A Minibinder for the ThsB TIR-like Domain, Round by Round

Target, the Thoeris protein ThsB, a bacterial TIR-like domain-containing protein: MAKNRVFISYDYDRDKASKDRLLGWDAGKEIDFSSYDQSIEVAVDSDNAAAIKQVLSARIGDSSHFLCIVGRESYRSGWVEWETRKAVELKKKLVAVRTDSINNPPRALQSAGASWSMMFNFDSIKKALADV
Starting binder, a 77-residue minibinder: MSKEEKKYKELLKIMEEIAKKFGEEFFKELAEEYKKALEEGDEKEMKKVLRDLIIILGDTKDSNEFINRIKRVLKRK

Structure prediction before any mutation:
């Protein structure tokens, strides 16, 4: 049985503040959040991505839920898209929240479907996590 | 057209071929963002889009030839 852990996928360079706000709302540690909190730059001509993909696969695999914070540029983030595809492959419960109503979701998230939080606040996100 | 411009236009063509071959909206969106960056002369944005492409393309079945083509174009002097 998978652990009750929520992997947060977010665009580190654009949406770290939104991820930090979410963690701050959970001051009582009601939710076991996990994430990869580093900027990941992979040169086009390097093989570094494989090691990072292994770490991400393990962290996503150790989670029961996948929560995507959908920021302005999430739709074109290679890492957010990759993490979402991995979560779909591993059959994780998919949850999402937009930081702005106009933000486009990653394609893998749109294709697979998700439990969408209605607003970017803690109560709405908790409801979306419970409803998936 | 400069040698650098020819390289970036060739890369756009490869990205458009990728989008057509694999039929995924993600690849189509990246090709469109790259084309916009190319029209604006925004080399940093073009490189960012290529990095995002390679992350997904690296796990795409039958993609190795495209990845090798991209690498070869980038290595030319």

The target belongs to Thoeris, a bacterial defence system against phages. The surface in question is built mainly from target helix residues, among them K53, Y75, R76, G78, W79, E81, W82, R85 and R107, with loop residues such as V42, V44 and S77 beside them. It is rich in positive charge, with aromatic and greasy patches in between. The starting binder meets it mostly with helices 2 and 3. Acidic side chains of helix 2 face R76 and R107, while I54, I55 and I56 on helix 3 pack against V44, W79, W82 and their neighbours. Helix 4 touches the edge near V44 and D45.

Everything below is computed: the structures are models, each effect is read from how a model rates the interface, and no experiment has confirmed any of it. Each round changes the best design so far, which at first is the starting binder.

1. Problem: Does E29W + L50Y undermine what the best design so far already does well against the target? E29 is on binder helix 2 and L50 on helix 3.
Solution: Yes, predicted binding becomes far worse, and the starting binder stays the best. E29 forms a salt bridge with target R107 and packs against Y75, while L50 only grazes V44. With both substitutions, neither new side chain can be placed reliably. Tryptophan has no charge to offer R107, which may be part of the loss, but the two changes were not separated.

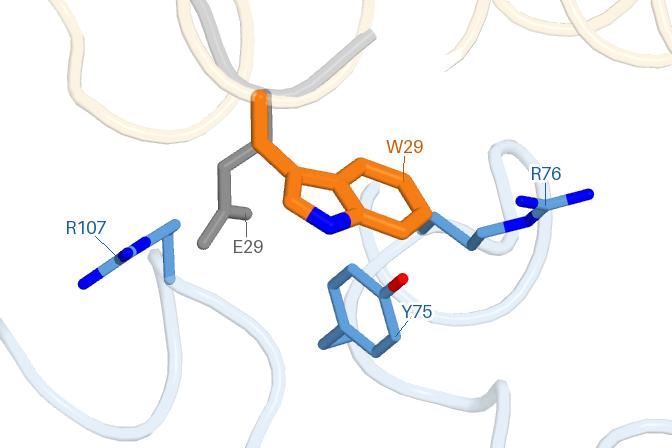
Close-up of E29W laid onto the earlier design's pose, with the old side chain gray, the new one orange and target residues Y75, R76 and R107 blue. These views use one predicted model apiece and draw its polar contacts as dashes; the discussion ignores those that don't recur across predictions.

2. Problem: Tell me whether F26L + E33Q leaves the binder holding the target better or worse than the best design so far. Both positions are on helix 2.
Solution: Worse, by a wide margin in the prediction, so neither substitution is kept. F26 lies against target R76, S77 and E81. E33 hydrogen-bonds to Y75 and forms a salt bridge with R76. The model finds no dependable position for the replacements. Glutamine is neutral and cannot keep a salt bridge, a likely contributor, though the smaller leucine may matter as well.

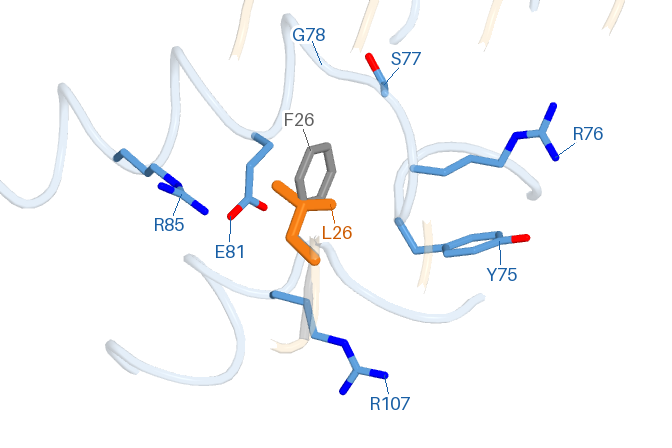
Close-up of F26L laid onto the earlier design's pose, near target residues R76, S77, E81 and R85.

3. Problem: Is this binder improved by I56R? The residue sits on helix 3, facing the target.
Solution: It appears not; predicted binding drops sharply and I56 stays. Isoleucine packs here against target E81 and W82. The arginine is not placed with any confidence, so its new contacts cannot be read. A plausible reason is that a long, charged side chain is a poor substitute for a compact, greasy one in this spot.

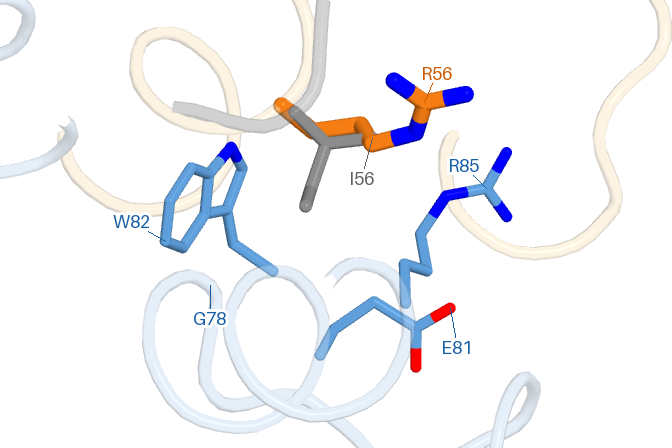
Close-up of I56R beside target residues G78, E81, W82 and R85.

4. Problem: Does I56L, a much gentler change at the same helix 3 position, undermine what the best design so far does well?
Solution: Yes, and again the predicted loss is large, so the isoleucine remains. Leucine still packs against E81 and W82 and even reaches target R85. Elsewhere, however, binder E33 loses its salt bridge with R76, and I55 loses its packing on W82. Since leucine is just as greasy and about as large, the likelier issue is side-chain shape, but the contacts at position 56 alone don't account for the size of the drop.

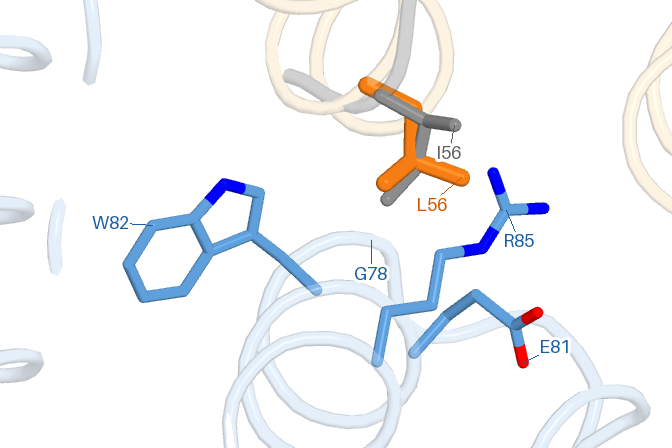
Close-up of I56L beside target residues G78, E81, W82 and R85.

5. Problem: Tell me whether E33K + D59E leaves the binder holding the target better or worse. E33 is on helix 2 and D59 near the end of helix 3.
Solution: Worse, and far so by prediction; both original residues stay. E33 pairs with target R76 and hydrogen-bonds to Y75, while D59 forms a salt bridge with K53 and a hydrogen bond to W82. Neither new side chain has a trustworthy position. Lysine would set positive charge against the positive R76, which probably hurts, but D59E keeps its charge and its share of the loss is unknown.

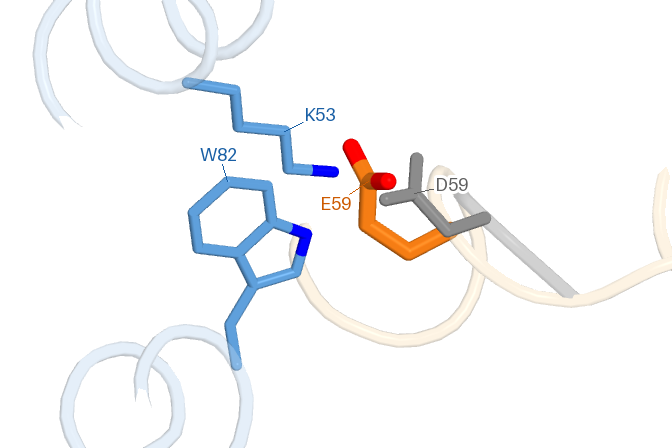
Close-up of D59E laid onto the earlier design's pose, near target residues K53 and W82.

6. Problem: Is this binder improved by G58E + K71R? G58 is on helix 3, next to D59, and K71 is on helix 4.
Solution: It appears so; predicted binding is better, and both substitutions are carried forward. G58 hardly meets target K53, whereas E58 forms a salt bridge with it. K71 packs against D45, and R71 keeps that contact while its side chain adds a hydrogen bond to the backbone of V44. D59 gives up its packing on K53 but keeps its salt bridge. An acid facing a lysine is a natural match, yet the pair was tried together, so the gain cannot be assigned to either one.

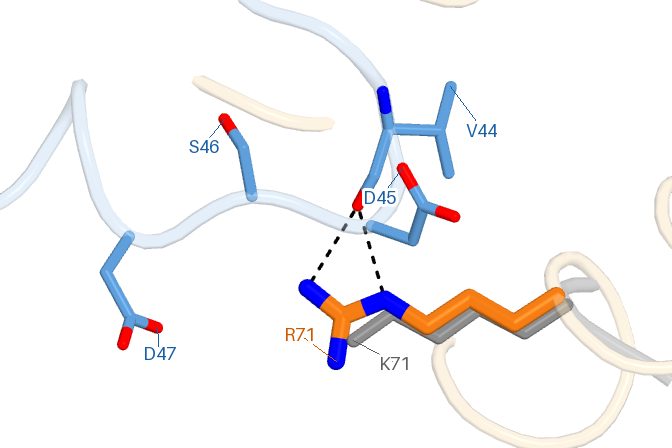
Close-up of K71R beside target residues V44, D45, S46 and D47.

7. Problem: Does K75W, on helix 4 near the binder's end, undermine what the best design so far does well?
Solution: No, it keeps pace; predicted binding is about the same, and K75 is retained. The lysine only skims target D45, and so does the tryptophan. A large aromatic ring has little to gain where it finds no surface to cover, which may be why nothing moves.

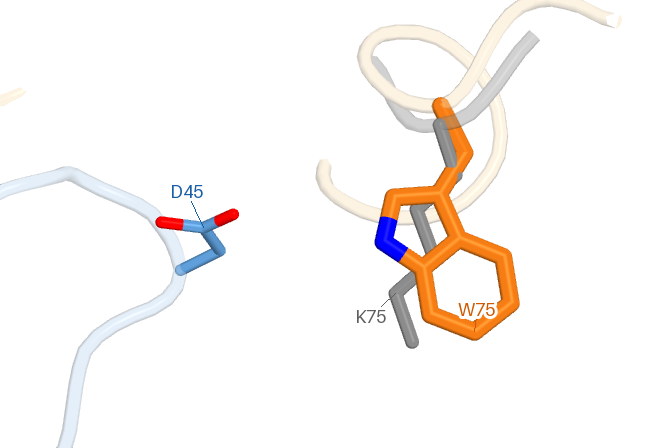
Close-up of K75W beside target residue D45.

8. Problem: Tell me whether D52Y + I56R leaves the binder holding the target better or worse. Both positions lie on helix 3, one turn apart.
Solution: Worse, with a large predicted loss, so neither is adopted. The side chain of D52 hydrogen-bonds to the backbone of target G78 and packs beside S77, while I56 packs against E81, W82 and R85. The model cannot settle either replacement. I56R was already far worse alone in round 3, so it may explain much of this result; what D52Y adds stays unclear.

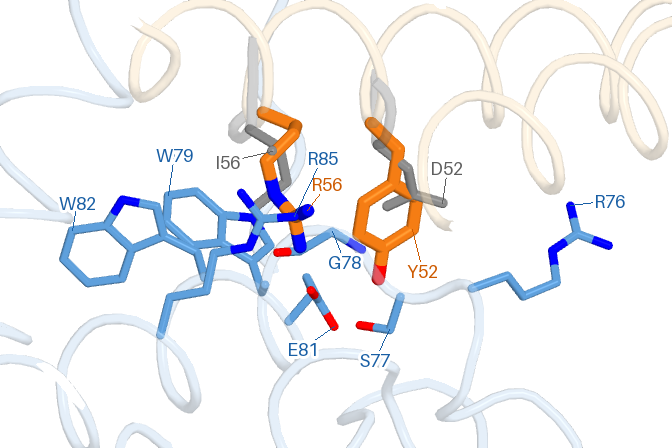
Close-up of D52Y and I56R laid onto the earlier design's pose, near target residues S77, G78, E81, W82 and R85.

9. Problem: Is this binder improved by F26Y + L30W, two larger aromatic side chains on helix 2?
Solution: It appears not; predicted binding is far worse, and F26 and L30 stay. Y26 trades its packing on R76, S77 and E81 for a hydrogen bond to target R85 and packing on R107. W30 keeps its contact with R76, and adds packing on G78 and a hydrogen bond to the backbone of R76. In exchange, E24 and E25 lose their salt bridges with R85 and R107. Losing those charge pairs probably outweighs the new contacts, though which substitution causes it is open.

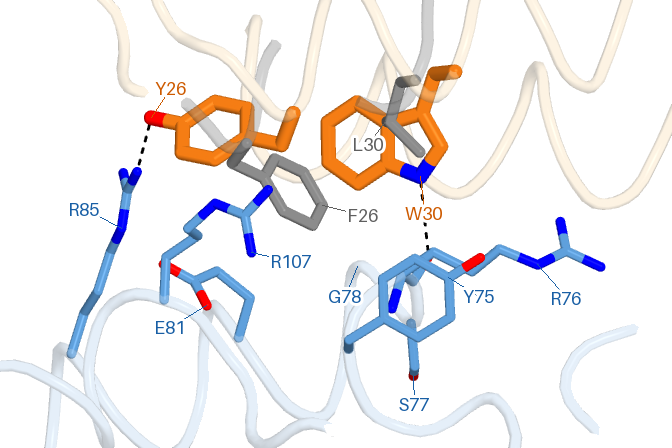
Close-up of F26Y and L30W beside target residues Y75, R76, G78, R85 and R107.

10. Problem: Does E29D + I56W undermine what the best design so far does well? E29 is on helix 2, I56 on helix 3.
Solution: Yes, by a wide margin in the prediction, and both are dropped. E29 pairs with target R107, and I56 packs against E81, W82 and R85. Neither new residue gets a reliable position. Aspartate keeps the negative charge, so the much bulkier tryptophan is perhaps the greater burden, but this round cannot prove it.

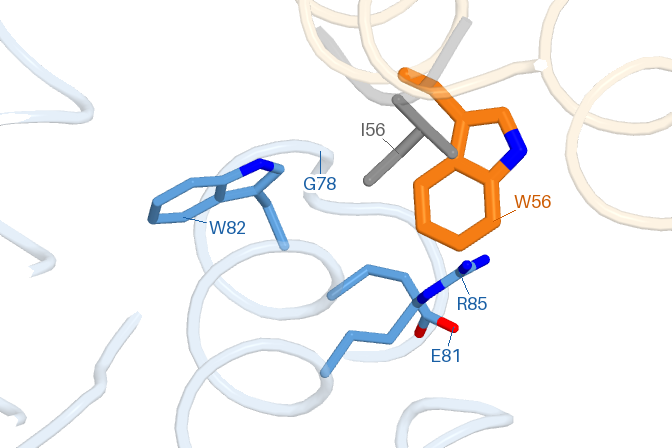
Close-up of I56W beside target residues G78, E81, W82 and R85.

11. Problem: Tell me whether D52Q + R71F leaves the binder holding the target better or worse. D52 is on helix 3; R71, on helix 4, arrived in round 6.
Solution: Worse, plainly though not drastically by prediction, so D52 and R71 stay. Q52 keeps the hydrogen bond to the backbone of G78 and even adds packing on target I40. F71 loses both the hydrogen bond to the backbone of V44 and the packing on D45. Packing by E33 on R76, R51 on V42 and L74 on V44 also goes. Phenylalanine cannot replace arginine's polar contacts, which may be the main cost, but the pair was not split.

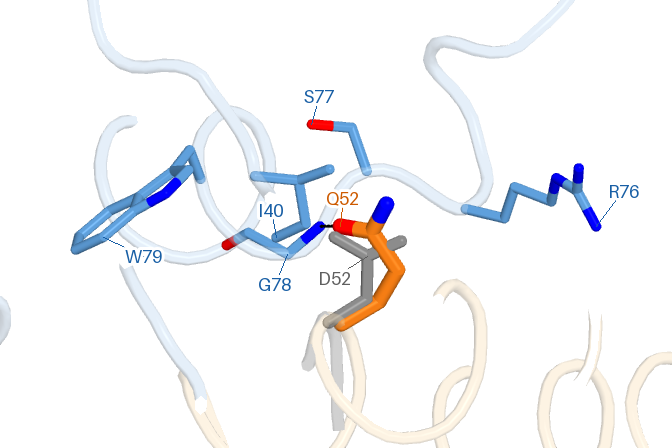
Close-up of D52Q beside target residues I40, R76, S77, G78 and W79.

12. Problem: Is this binder improved by L30R, which places a positive side chain on helix 2 close to target R76?
Solution: It appears so; predicted binding is better, and R30 joins the best design so far. L30 packs on R76, and R30 still does, despite the like charges now lying close together. Meanwhile E25 loses its salt bridge with R107, and F26 lets go of R76 and S77, keeping E81. On paper these contacts look like a step back, so they don't explain the gain.

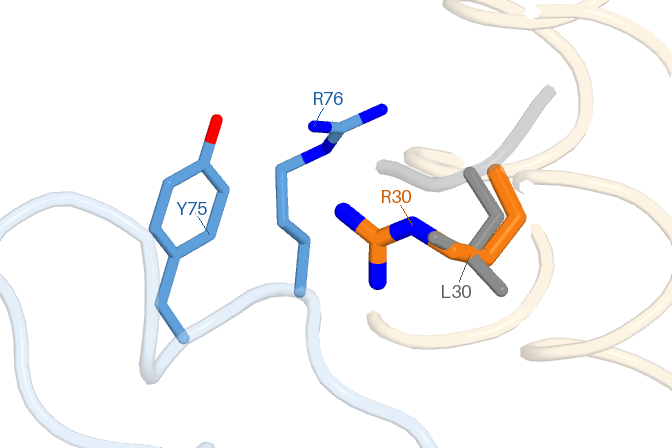
Close-up of L30R beside target residues Y75 and R76.

13. Problem: Does I56K + D59N undermine what the best design so far does well? Both residues are on helix 3.
Solution: Yes, the predicted loss is large, and neither is kept. I56 packs against E81, W82 and R85; D59 has its salt bridge with target K53 and hydrogen bond to W82. Neither replacement is positioned with confidence. Asparagine has no charge with which to hold K53, and lysine is a poor stand-in for a greasy residue, so either could contribute.

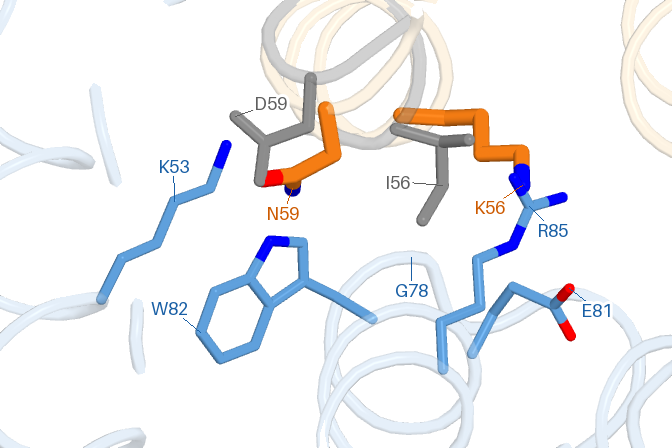
Close-up of I56K and D59N laid onto the earlier design's pose, near target residues K53, E81, W82 and R85.

14. Problem: Tell me whether F22Y + E45D leaves the binder holding the target better or worse. F22 is on helix 1, E45 on helix 3.
Solution: Neither; predicted binding looks about equal, and the existing residues stay. Position 22 has no lasting contact with the target before or after. E45 forms a salt bridge with R76, and D45 on the binder does the same, while R51 gains packing on target V44. Keeping the negative charge probably explains the steadiness.

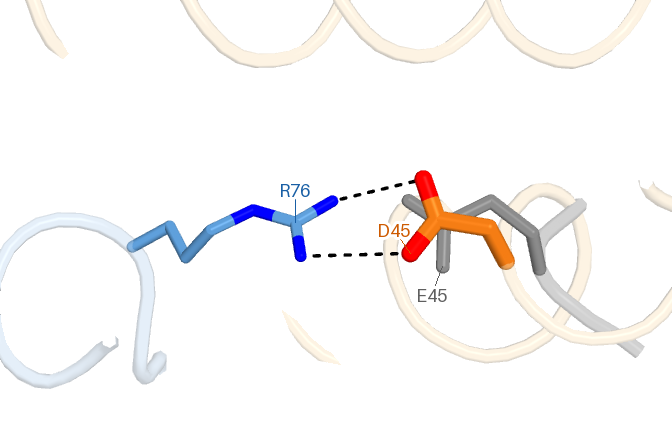
Close-up of E45D beside target residue R76.

15. Problem: Is this binder improved by F26S + K48Y? F26 is on helix 2, K48 on helix 3.
Solution: It appears not; binding is predicted to be far worse, and both substitutions are set aside. F26 packs on target E81, while S26 only brushes R85 and R107. K48 sits near the like-charged R76, yet Y48 merely grazes R14, and E33 loses its packing on R76. Serine is too small to fill phenylalanine's place, a likely part of the cost.

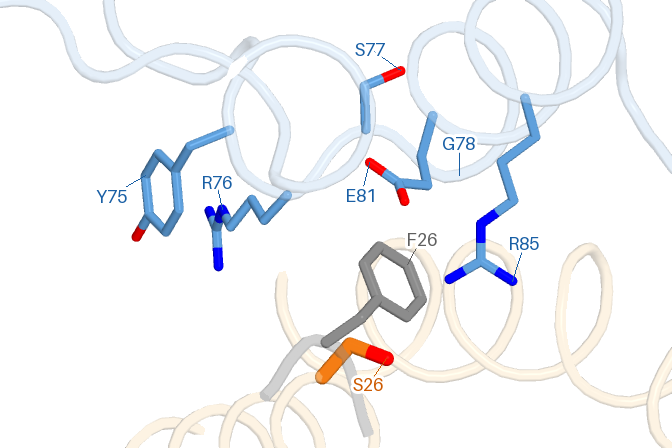
Close-up of F26S beside target residues R76, S77, E81 and R85.

16. Problem: Does F26S + E29D, both on helix 2, undermine what the best design so far does well?
Solution: Yes, predicted binding is worse, though not by the widest margin, and F26 and E29 remain. S26 gives up the packing on E81 for a hydrogen bond to target R85. D29 holds on to the salt bridge with R107. The lost aromatic bulk is the likelier cause, since the charge at position 29 still does its job.

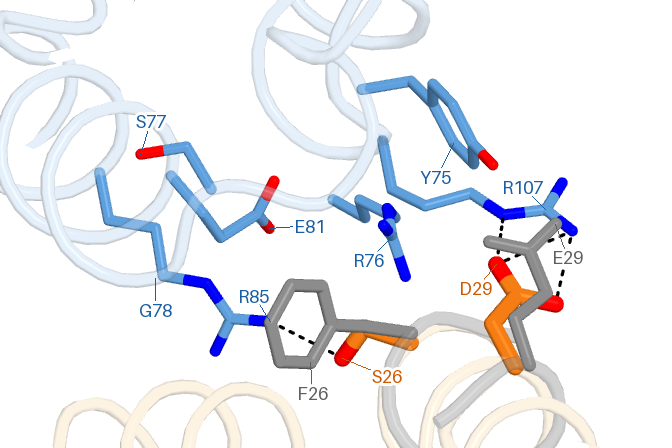
Close-up of F26S and E29D beside target residues E81, R85 and R107.

17. Problem: Tell me whether E24W + I56H leaves the binder holding the target better or worse. E24 is in the loop before helix 2, I56 on helix 3.
Solution: Worse, and by a large predicted margin, so both are rejected. E24 has a salt bridge with target R85; W24 only packs on it. H56 still packs on E81 and W82 and hydrogen-bonds to the backbone of G78, but loses R85. R51 gains packing on V42, while D52 loses S77 and I55 loses G78. Swapping a charge pair for plain packing may hurt, as may a polar ring at position 56.

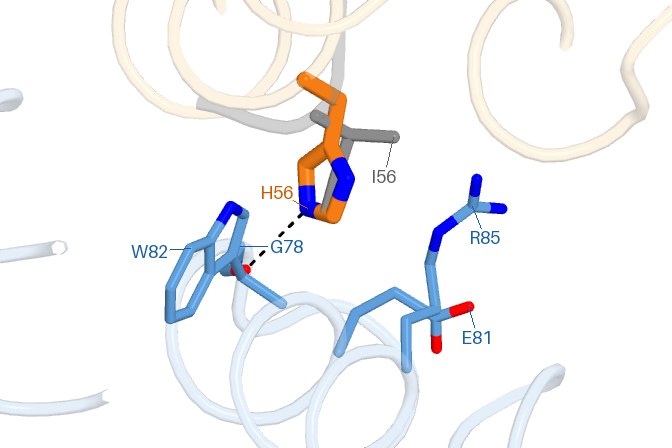
Close-up of I56H beside target residues G78, E81, W82 and R85.

18. Problem: Is this binder improved by E33K + L74E? E33 is on helix 2, L74 on helix 4.
Solution: It appears not; predicted binding falls far behind, and E33 and L74 stay. The salt bridge between E33 and target R76 becomes a meeting of like charges. L74 packs on V44, but E74 has no steady partner. R30 does gain a hydrogen bond to the backbone of Y75, and R51 packs on V44, while D52 loses S77 and I54 loses V44. Charge repulsion at R76 and a lost greasy contact at V44 are both plausible causes, not separable here.

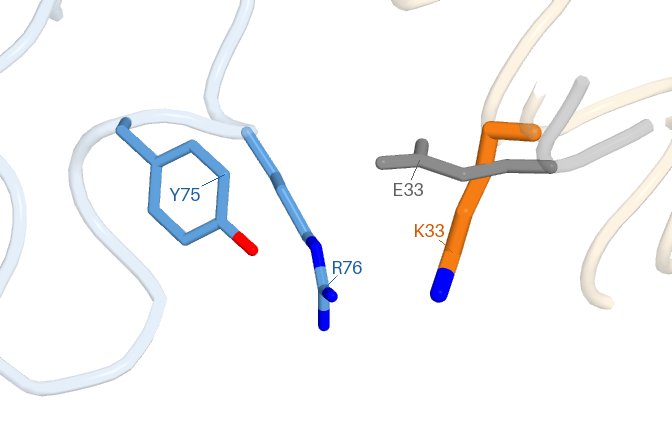
Close-up of E33K beside target residues Y75 and R76.

19. Problem: Does F26S on its own, at the helix 2 position seen in rounds 15 and 16, undermine what the best design so far does well?
Solution: Yes, predicted binding is worse, and F26 stays. The packing on E81 gives way to a faint touch on R85 and R107, and I56 also loses its contact with R85. This isolates a cost for serine, probably from its small size. The loss was larger when K48Y came along, which suggests that K48Y does further harm.

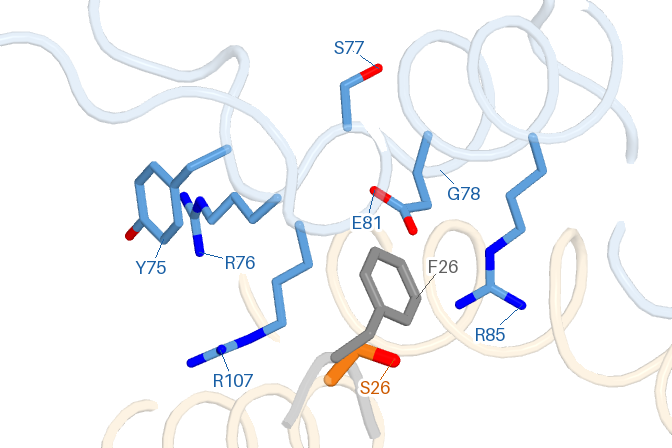
Close-up of F26S beside target residues E81, R85 and R107.

The best design overall is the one reached in round 12, carrying G58E + K71R + L30R. It is predicted to bind far better than the starting binder, with a confidently modelled interface.
Final binder: MSKEEKKYKELLKIMEEIAKKFGEEFFKERAEEYKKALEEGDEKEMKKVLRDLIIILEDTKDSNEFINRIRRVLKRK

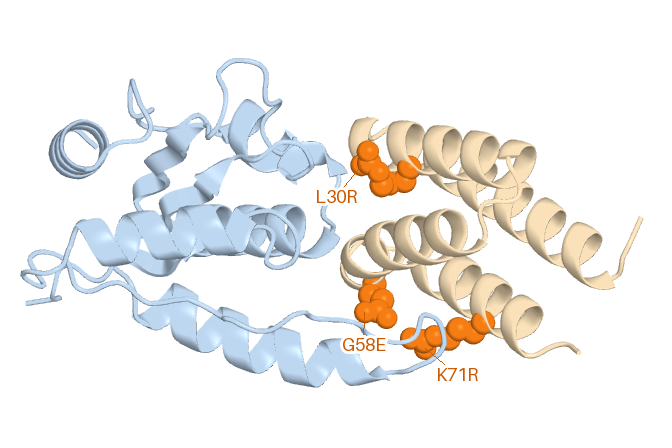
The whole final complex, target pale blue and binder pale orange, with the side chains that differ from the start shown as orange spheres.

What does this target want from a binder? The predictions favor isoleucine at position 56, against E81, W82 and R85. Leucine and arginine each failed badly there alone, and tryptophan, lysine and histidine failed in pairs, so similar greasiness is not enough. They also favor an aromatic phenylalanine at 26, since serine alone costs binding; leucine and tyrosine did poorly too, but only alongside other changes.

The target's positive residues call for acids. E33 and E45 face R76, E29 faces R107, E24 faces R85, and E58 and D59 face K53. Aspartate appears tolerable at 45 and perhaps at 29, where the charge pair survives. Losing the negative charge at 33 went with large losses each time, though always with a partner substitution. Acid is not the only answer near R76, however: R30 helps by prediction, for reasons the contacts don't show.

Around the edges, D52 reaches the backbone of G78, L74 covers V44, and R71 touches V44 and D45. Their replacements were tested only in combination, so keeping them is the cautious choice rather than a proven need. Position 75 seems to matter little. What the predictions advise against is reshaping the greasy spot at 56, shrinking the aromatic at 26, and giving up acids that already have a positive partner.